# Side-chain swaps in a nanobody against a DUF2513 protein

The target was a DUF2513 domain-containing protein from Azospirillum.

Target sequence: MPKPQYSSRLMVQGYLTQDQIMLLLTADPGTGEVYTQSADAPCAAPEWLVVECHDRGLITPGDGPGRWRLSPDGWDAWNALLD

Starting nanobody, numbered sequentially along the chain: EVQLVESGGGLVQPGGSLRLSCAASGRGFVILDMAWYRQAPGKGRELVAGITLLGVARYADSVKGRFTISRDNAKNTLYLQMNSLRPEDTAVYYCAATAIDSTVTRVRISDVSRYWGQGTLVTVSS

Folding the sequences together gives this model.
Amino acid sequence: MPKPQYSSRLMVQGYLTQDQIMLLLTADPGTGEVYTQSADAPCAAPEWLVVECHDRGLITPGDGPGRWRLSPDGWDAWNALLD
Amino acid sequence: EVQLVESGGGLVQPGGSLRLSCAASGRGFVILDMAWYRQAPGKGRELVAGITLLGVARYADSVKGRFTISRDNAKNTLYLQMNSLRPEDTAVYYCAATAIDSTVTRVRISDVSRYWGQGTLVTVSS
């Protein structure tokens, strides 16, 4: 699915915190999966950050505890940070 | 500003190996992502591999299993280990980075800066 060059949602939200950026940068580049519990990461993301990213619409629940996925807005942010 | 300097390119026979390095210098920035791009004669630039500040790597399909990207965050240095080289890997390899000012706590898209090196030539030929 192509992403618009101008992500109006990210422009409307205005900014990301550095903590939100760090969580997004853990995402699997092929699937968009984000693991917030430490089995596959050096450290677990704190719950307040996961809630904050979810409330901002950057991640959505995945398939099980501590499993999340980048939303379309999360993908827009990820791409803006990397490309 | 962030400056990127590539090294390690050269001439190598098919099946051989090379290790590229890219040293990043600059103060007051957090380097979020570093990547290698390549451009063969007469072709567009393509992503080869990238790696985030947290070590999450991504690869073009054409290099998976042969190339390994890594970074040393303490030295702000990016590496590309290229094994099993083929003539179609011949290209100028460019280091790229995205960065933000370390003092910015609320990061807008316009605060993300992108930097490029000048490139290092890799030639794979008998």
């Amino acid at each position: 699915m192509p992403k618009p060059q101008y992500s109006s949602r990210l422009m409307v939200q205005g900014y990301l915190t550095q903590d939100q950026i760090m969580l997004l940068l853990t995402a699997d580049p092929g699937t968009g999966e984000v693991y917030t519990q430490s089995a596959d990461a050096p450290c677990a993301a704190p719950e307040w950050l996961v809630v904050e990213c979810h409330d901002r619409g950057l991640i959505t629940p995945g398939d099980g505890p501590g499993r999340w996925r980048l939303s379309p807005d999360g993908w827009d942010a990820w791409n803006a940070l990397l490309d | 500003e962030v400056q990127l300097v590539e090294s390690g390119g050269g001439l190598v026979q098919p099946g051989g190996s090379l290790r590229l390095s890219c040293a990043a210098s600059g103060r007051g920035f957090v380097i979020l992502d570093m990547a290698w791009y390549r451009q063969a004669p007469g072709k567009g630039r393509e992503l080869v591999a990238g790696i985030t500040l947290l070590g999450v790597a991504r690869y073009a399909d054409s290099v998976k299993g042969r190339f390994t990207i890594s970074r040393d965050n303490a030295k702000n240095t990016l590496y590309l280990q290229m094994n099993s080289l083929r003539p179609e890997d011949t290209a100028v390899y460019y280091c790229a980075a995205t960065a933000i000012d370390s003092t910015v706590t609320r990061v807008r898209i316009s605060d993300v800066s992108r930097y490029w090196g000048q490139g290092t030539l890799v030639t794979v030929s008998s």

All structures and changes in binding described here were computed, not measured.

Mutant 1 combined Asp33Arg in the binder's CDR1 with Ile109Leu in CDR3. Asp33 had only grazed target Leu82, while Ile109 rested against target Ala80. The predicted effect on affinity was beneficial, and this became the working design. The pose shifted, with Arg33 packing against target Leu82, hydrogen-bonding to its backbone and forming a salt bridge with target Asp83. Leu109 stayed on Ala80. Either swap could have supplied the gain.

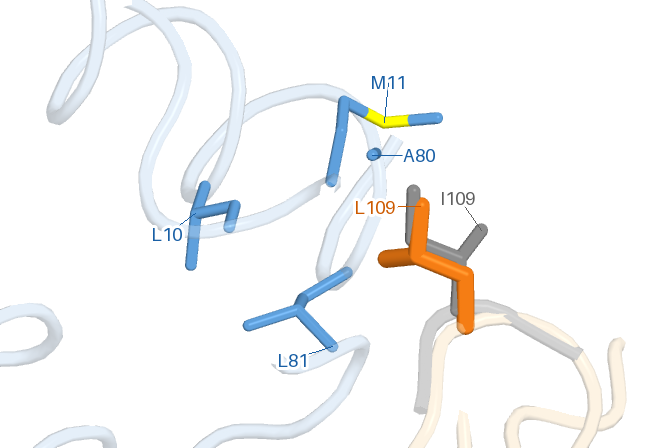
Ile109Leu, with the old side chain gray, the new one orange, and target Leu10, Met11, Ala80 and Leu81 blue. Only one of the repeated predictions is pictured each time, with dashes for its possible hydrogen bonds; some don't hold up in repeat predictions, and the text doesn't count them.

Mutant 2 made two CDR3 swaps, Val107Thr and Arg114Ser. Val107 had paired backbones with target Leu16 and touched target Ile21, while Arg114 hydrogen-bonded to the target backbone at Ala80 and Asp83. The short version: likely far worse binding. No reliable pose emerged. A hydroxyl beside a greasy residue, the loss of arginine's reach, or both may have been responsible.

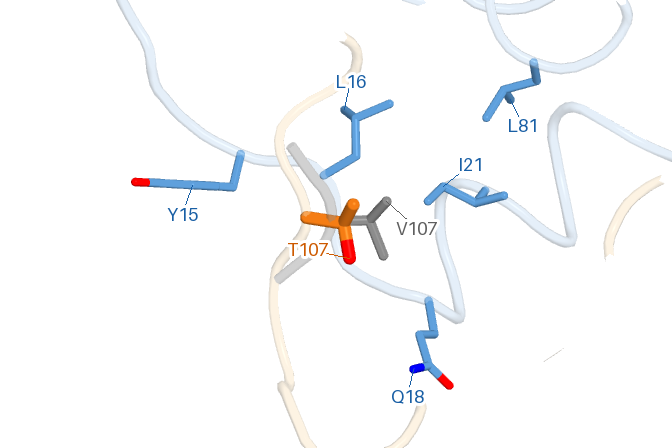
Val107Thr beside target Tyr15, Leu16, Gln18 and Ile21.

Mutant 3 carried Leu53Ile and Leu54Val in CDR2. Both leucines had touched target Met22, and Leu54 also reached Leu25 and Thr26 on the same helix. The computed verdict was stabilizing for binding, and both swaps were kept. Ile53 held Met22, Val54 retained Leu25 and Thr26, and binder Leu32 picked up target Leu25. The two beta-branched side chains may together have fitted the helix more neatly.

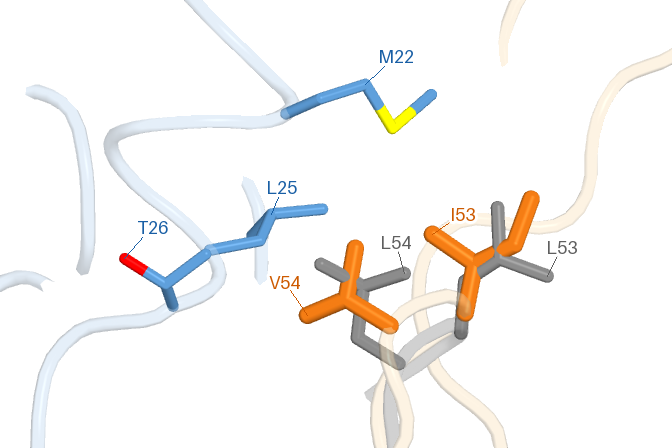
Leu53Ile and Leu54Val with target Met22, Leu25 and Thr26.

Mutant 4, Arg33Asp, restored the starting residue. The arginine had lain against target Leu82 and hydrogen-bonded to its backbone. The modelled effect on affinity was favorable, so Asp33 joined the working design. It still touched Leu82, while binder Thr52 gained a hydrogen bond to target Leu25's backbone, binder Arg58 reached Leu82, and binder Arg114 formed a salt bridge with target Asp83. A small acid perhaps let these neighbors settle, which suggested that Leu109 had driven the first mutant's gain.

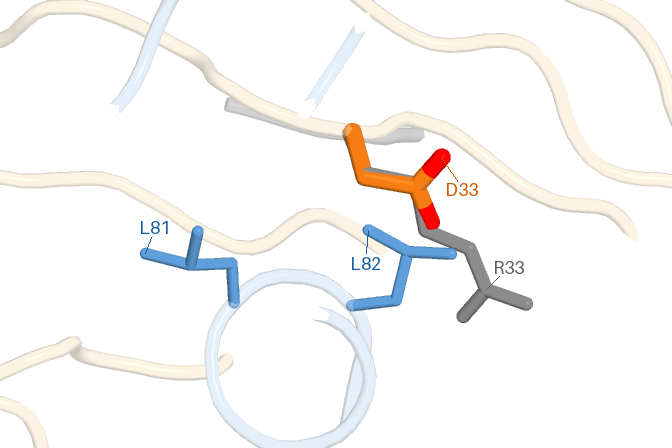
Arg33Asp next to target Leu81 and Leu82.

Mutant 5 paired Ile53Leu with Leu109Gln. Ile53 had touched target Met22, and Leu109 sat among target Val12, Leu16, Ala77, Ala80 and Leu81. In short, binding was likely much worse. The complex had no dependable pose. Because Leu53 had been tolerated earlier, the likelier cause was a polar amide entering that hydrophobic pocket.

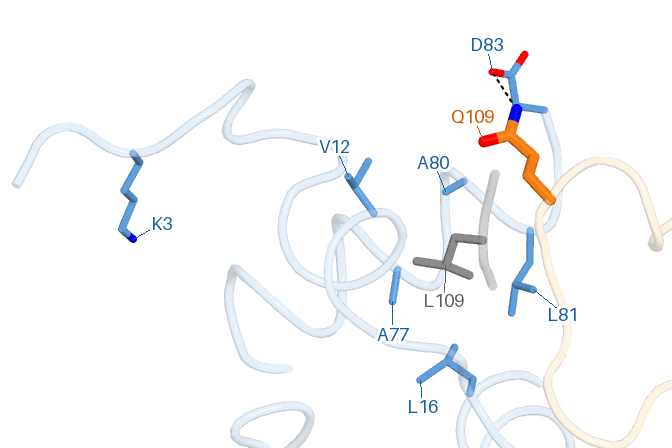
Leu109Gln among target Val12, Leu16, Ala77, Ala80 and Leu81.

Mutant 6 introduced Val54Thr and Val107Gln. Val54 had covered target Leu25 and Thr26, while Val107 lay along target Leu16 and against Ile21. The predicted verdict was strongly destabilizing for binding. The nanobody could not be placed with confidence. Both swaps put polar groups into largely nonpolar contacts, so either might have been costly.

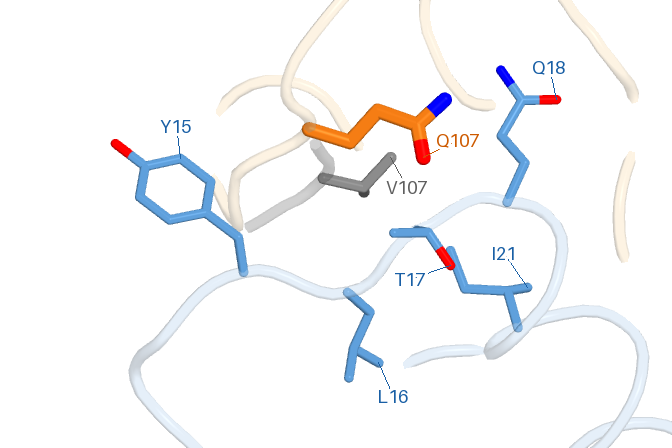
Val107Gln laid onto the working design's pose, near target Leu16, Gln18 and Ile21.

Mutant 7 changed only Val107Leu, at the residue that bonded to target Leu16's backbone and leaned on target Ile21. The expected effect on affinity was severely detrimental, with no trustworthy pose. Since leucine is also hydrophobic, greasiness alone was apparently insufficient. Valine is shorter and favors an extended backbone, which probably suited the pairing with Leu16.

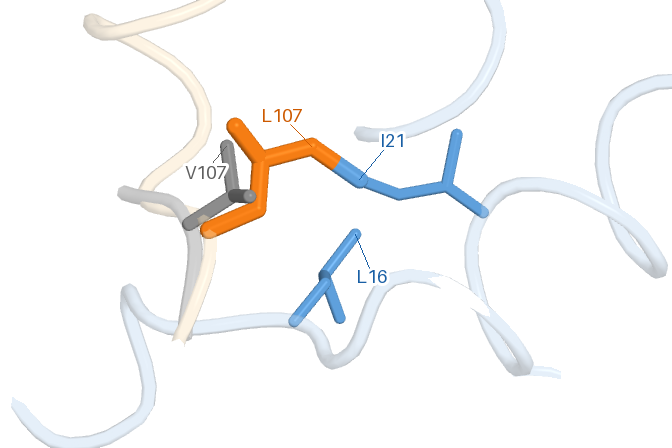
Val107Leu with target Leu16 and Ile21.

Mutant 8 was Ser110Thr, at a CDR3 position with no consistent target contact. The short version: likely no real change in binding, so serine stayed. Threonine just brushed target Met11, and its extra methyl group presumably buried too little surface to matter.

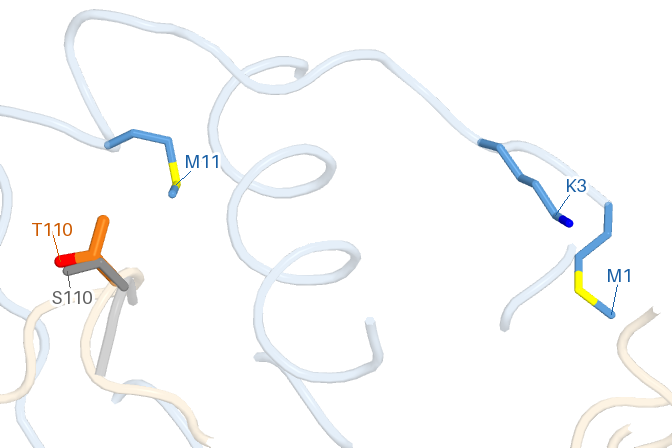
Ser110Thr near target Met1, Lys3 and Met11.

Mutant 9 combined Val30Leu and Asp33Glu in CDR1. Val30 had skimmed target Gln18 and Met22, and Asp33 rested on target Leu82. The computed verdict was neutral for binding, and neither swap was kept. Leu30 settled against Met22, Glu33 retained Leu82, and binder Arg58 gained target Trp78. However, binder Thr98 lost its hold on target Leu81 and Leu82, so gains and losses may have cancelled.

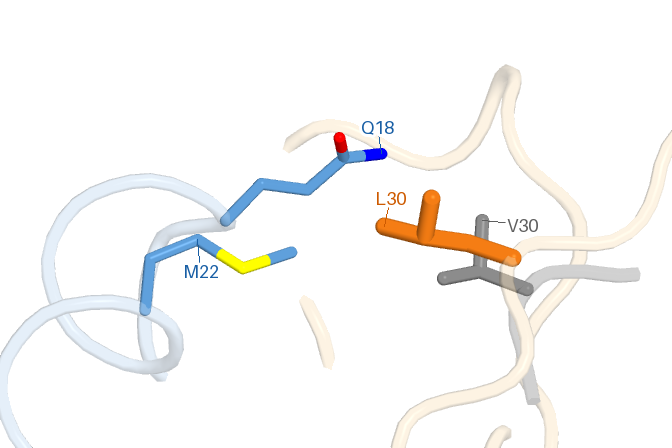
Val30Leu beside target Gln18 and Met22.

Mutant 10, Val107Trp, put an aromatic side chain where valine had met target Leu16 and Ile21. The predicted effect on affinity was very harmful, and no convincing pose was found. As with leucine, the added bulk probably could not fit while the two backbones stayed close enough to hydrogen-bond.

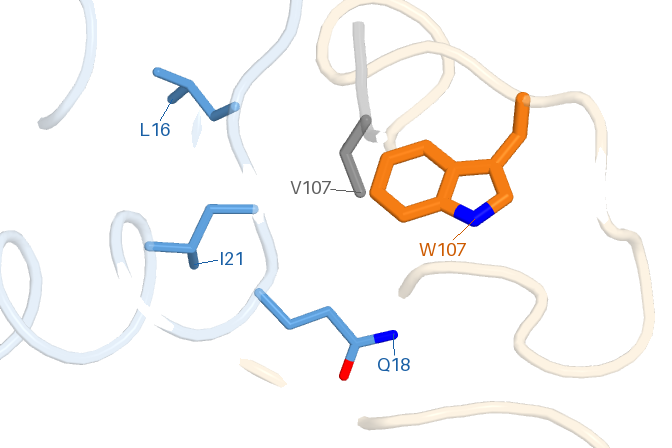
Val107Trp laid onto the working design's pose, with target Leu16, Gln18 and Ile21.

Mutant 11 was Thr98Ser in CDR3. Thr98 had hydrogen-bonded to target Leu81's backbone and nestled against both Leu81 and Leu82. In brief, binding was likely about the same, and threonine stayed. Serine kept the hydrogen bond but gave up the packing, and binder Thr52 lost its bond to target Leu25. The hydroxyl seemed to matter more than the methyl group.

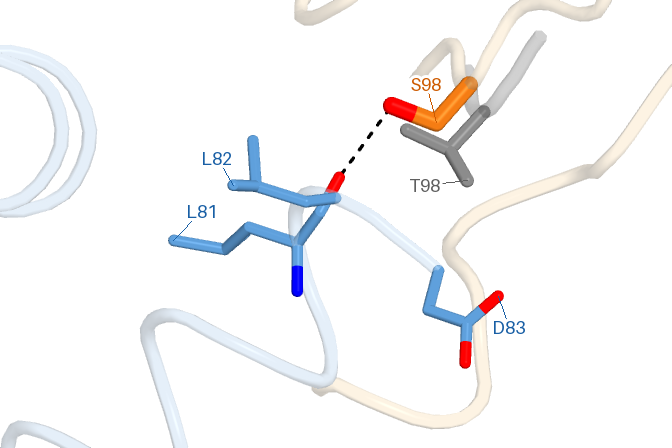
Thr98Ser alongside target Leu81, Leu82 and Asp83.

Mutant 12 joined Val54Tyr to Leu109Ile. Val54 had touched target Leu25 and Thr26, and Leu109 filled the target pocket around Val12 and Ala80. The modelled verdict was heavily destabilizing for binding, with no reliable pose to inspect. Ile109 had allowed a pose in the starting design, making the bulky tyrosine a plausible cause, though altered branching in the pocket could have contributed.

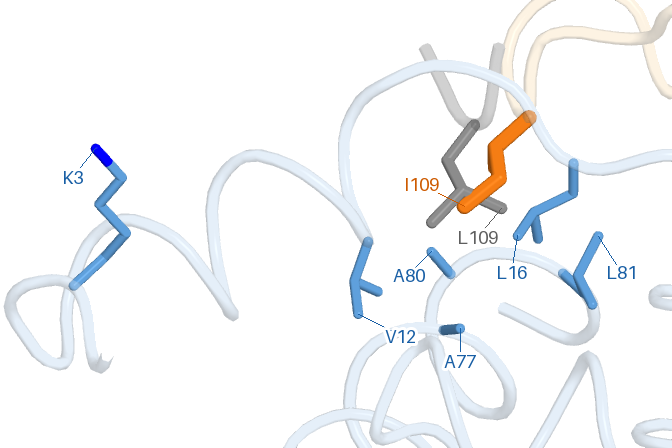
Leu109Ile among target Val12, Leu16, Ala77, Ala80 and Leu81.

Mutant 13 made the CDR2 swap Arg58Lys, where arginine had lain against target Pro29 and Leu82. The computed effect on affinity was sharply detrimental. No pose was dependable enough to show why. Lysine preserved the charge, so arginine's reach or its flat guanidinium group may have been what counted.

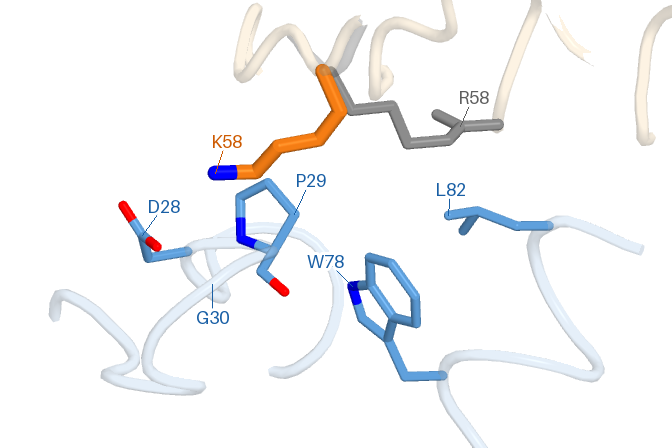
Arg58Lys laid onto the working design's pose, near target Pro29, Trp78 and Leu82.

Mutant 14 combined Asp33Ser and Val56Thr, whose original side chains had touched target Leu82 and Thr26, respectively. The short version: likely worse binding. Ser33 kept Leu82, while Thr56 traded its packing for a hydrogen bond to target Leu25's backbone. Binder Arg58 gained target Trp78, but binder Ser102 lost its backbone bond to target Gln18. The new hydrogen bond may not have repaid the lost packing, or the missing charge at position 33 may have mattered.

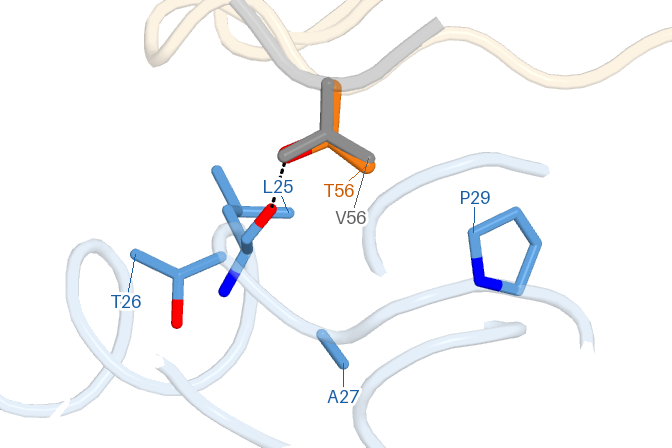
Val56Thr with target Leu25, Thr26, Ala27 and Pro29.

Mutant 15 carried Leu32Ile in CDR1 and Arg106Leu in CDR3. Leu32 had contacted target Ile21 and Leu25, and Arg106 lay against target Tyr15. The predicted verdict was destabilizing for binding. Ile32 exchanged Ile21 for target Leu81, Leu106 added target Thr17, and binder Leu109 paired backbones with target Gly14. Meanwhile, binder Thr98 stopped packing against target Leu81 and Leu82. Uncovering Ile21 might have hurt, but the contacts gave no clear explanation.

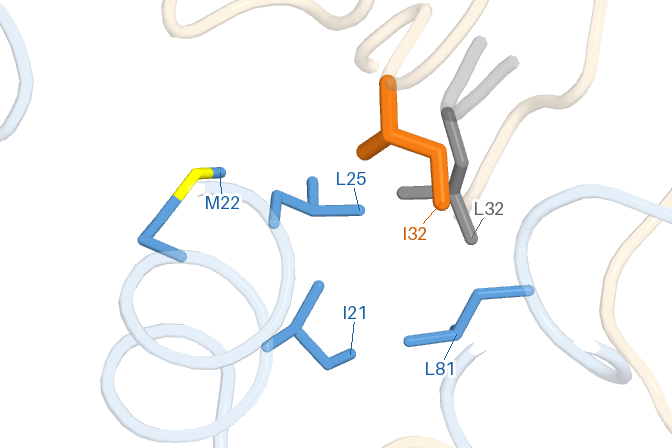
Leu32Ile among target Ile21, Met22, Leu25 and Leu81.

Mutant 16 paired Thr98Leu with Ser102Asn in CDR3. Thr98 had hydrogen-bonded to target Leu81's backbone, and Ser102's backbone had bonded to target Gln18. The expected effect on affinity was strongly detrimental, and no credible pose remained. Leucine added bulk and removed the hydroxyl that serine had preserved at position 98, a plausible cause, although Asn102 could not be excluded.

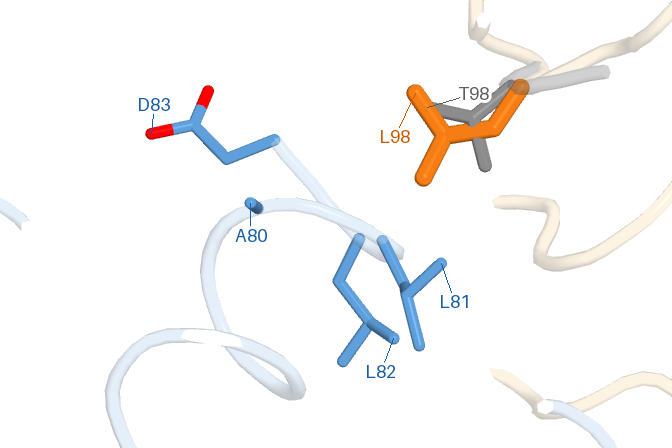
Thr98Leu laid onto the working design's pose, beside target Ala80, Leu81, Leu82 and Asp83.

The best of the series was mutant 4, which differed from the start by Leu53Ile, Leu54Val and Ile109Leu. It ranked far above the start in predicted binding, and its interface was modelled with moderate confidence.

Final sequence: EVQLVESGGGLVQPGGSLRLSCAASGRGFVILDMAWYRQAPGKGRELVAGITIVGVARYADSVKGRFTISRDNAKNTLYLQMNSLRPEDTAVYYCAATAIDSTVTRVRLSDVSRYWGQGTLVTVSS

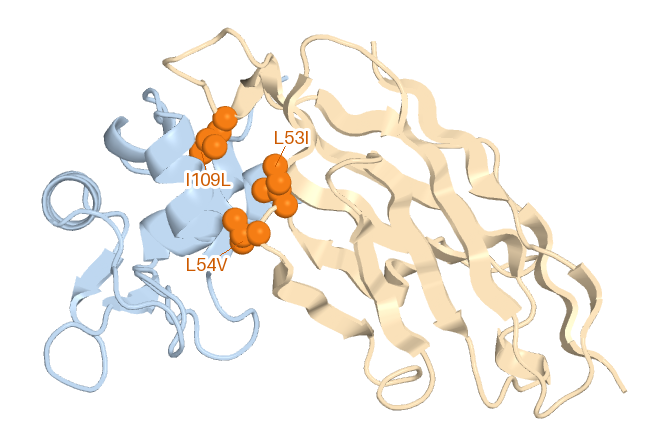
The whole final complex, with the target pale blue, the binder pale orange and the side chains that differ from the start as orange spheres.

The predictions favored closely fitted hydrophobic side chains, supported by backbone hydrogen bonds. In CDR3, that meant Val107 against target Leu16 and Ile21, and Leu109 in the pocket formed by target Val12, Leu16, Ala77, Ala80 and Leu81. Binder Leu32, Ile53, Val54 and Val56 covered the target helix from Ile21 to Thr26. Near the target's C-terminus, the preferred binder had a small hydroxyl side chain at 98, arginine at 58, an acid rather than arginine at 33, and Arg114 paired with target Asp83.

The clearest things to avoid were a larger side chain at binder position 107 and lysine at 58. Evidence from paired swaps also argued, less firmly, against polar groups at 54, 56, 107 and 109, and against bulk at 54 or 98. Extra contacts from binder positions 30 and 110 came with no predicted gain.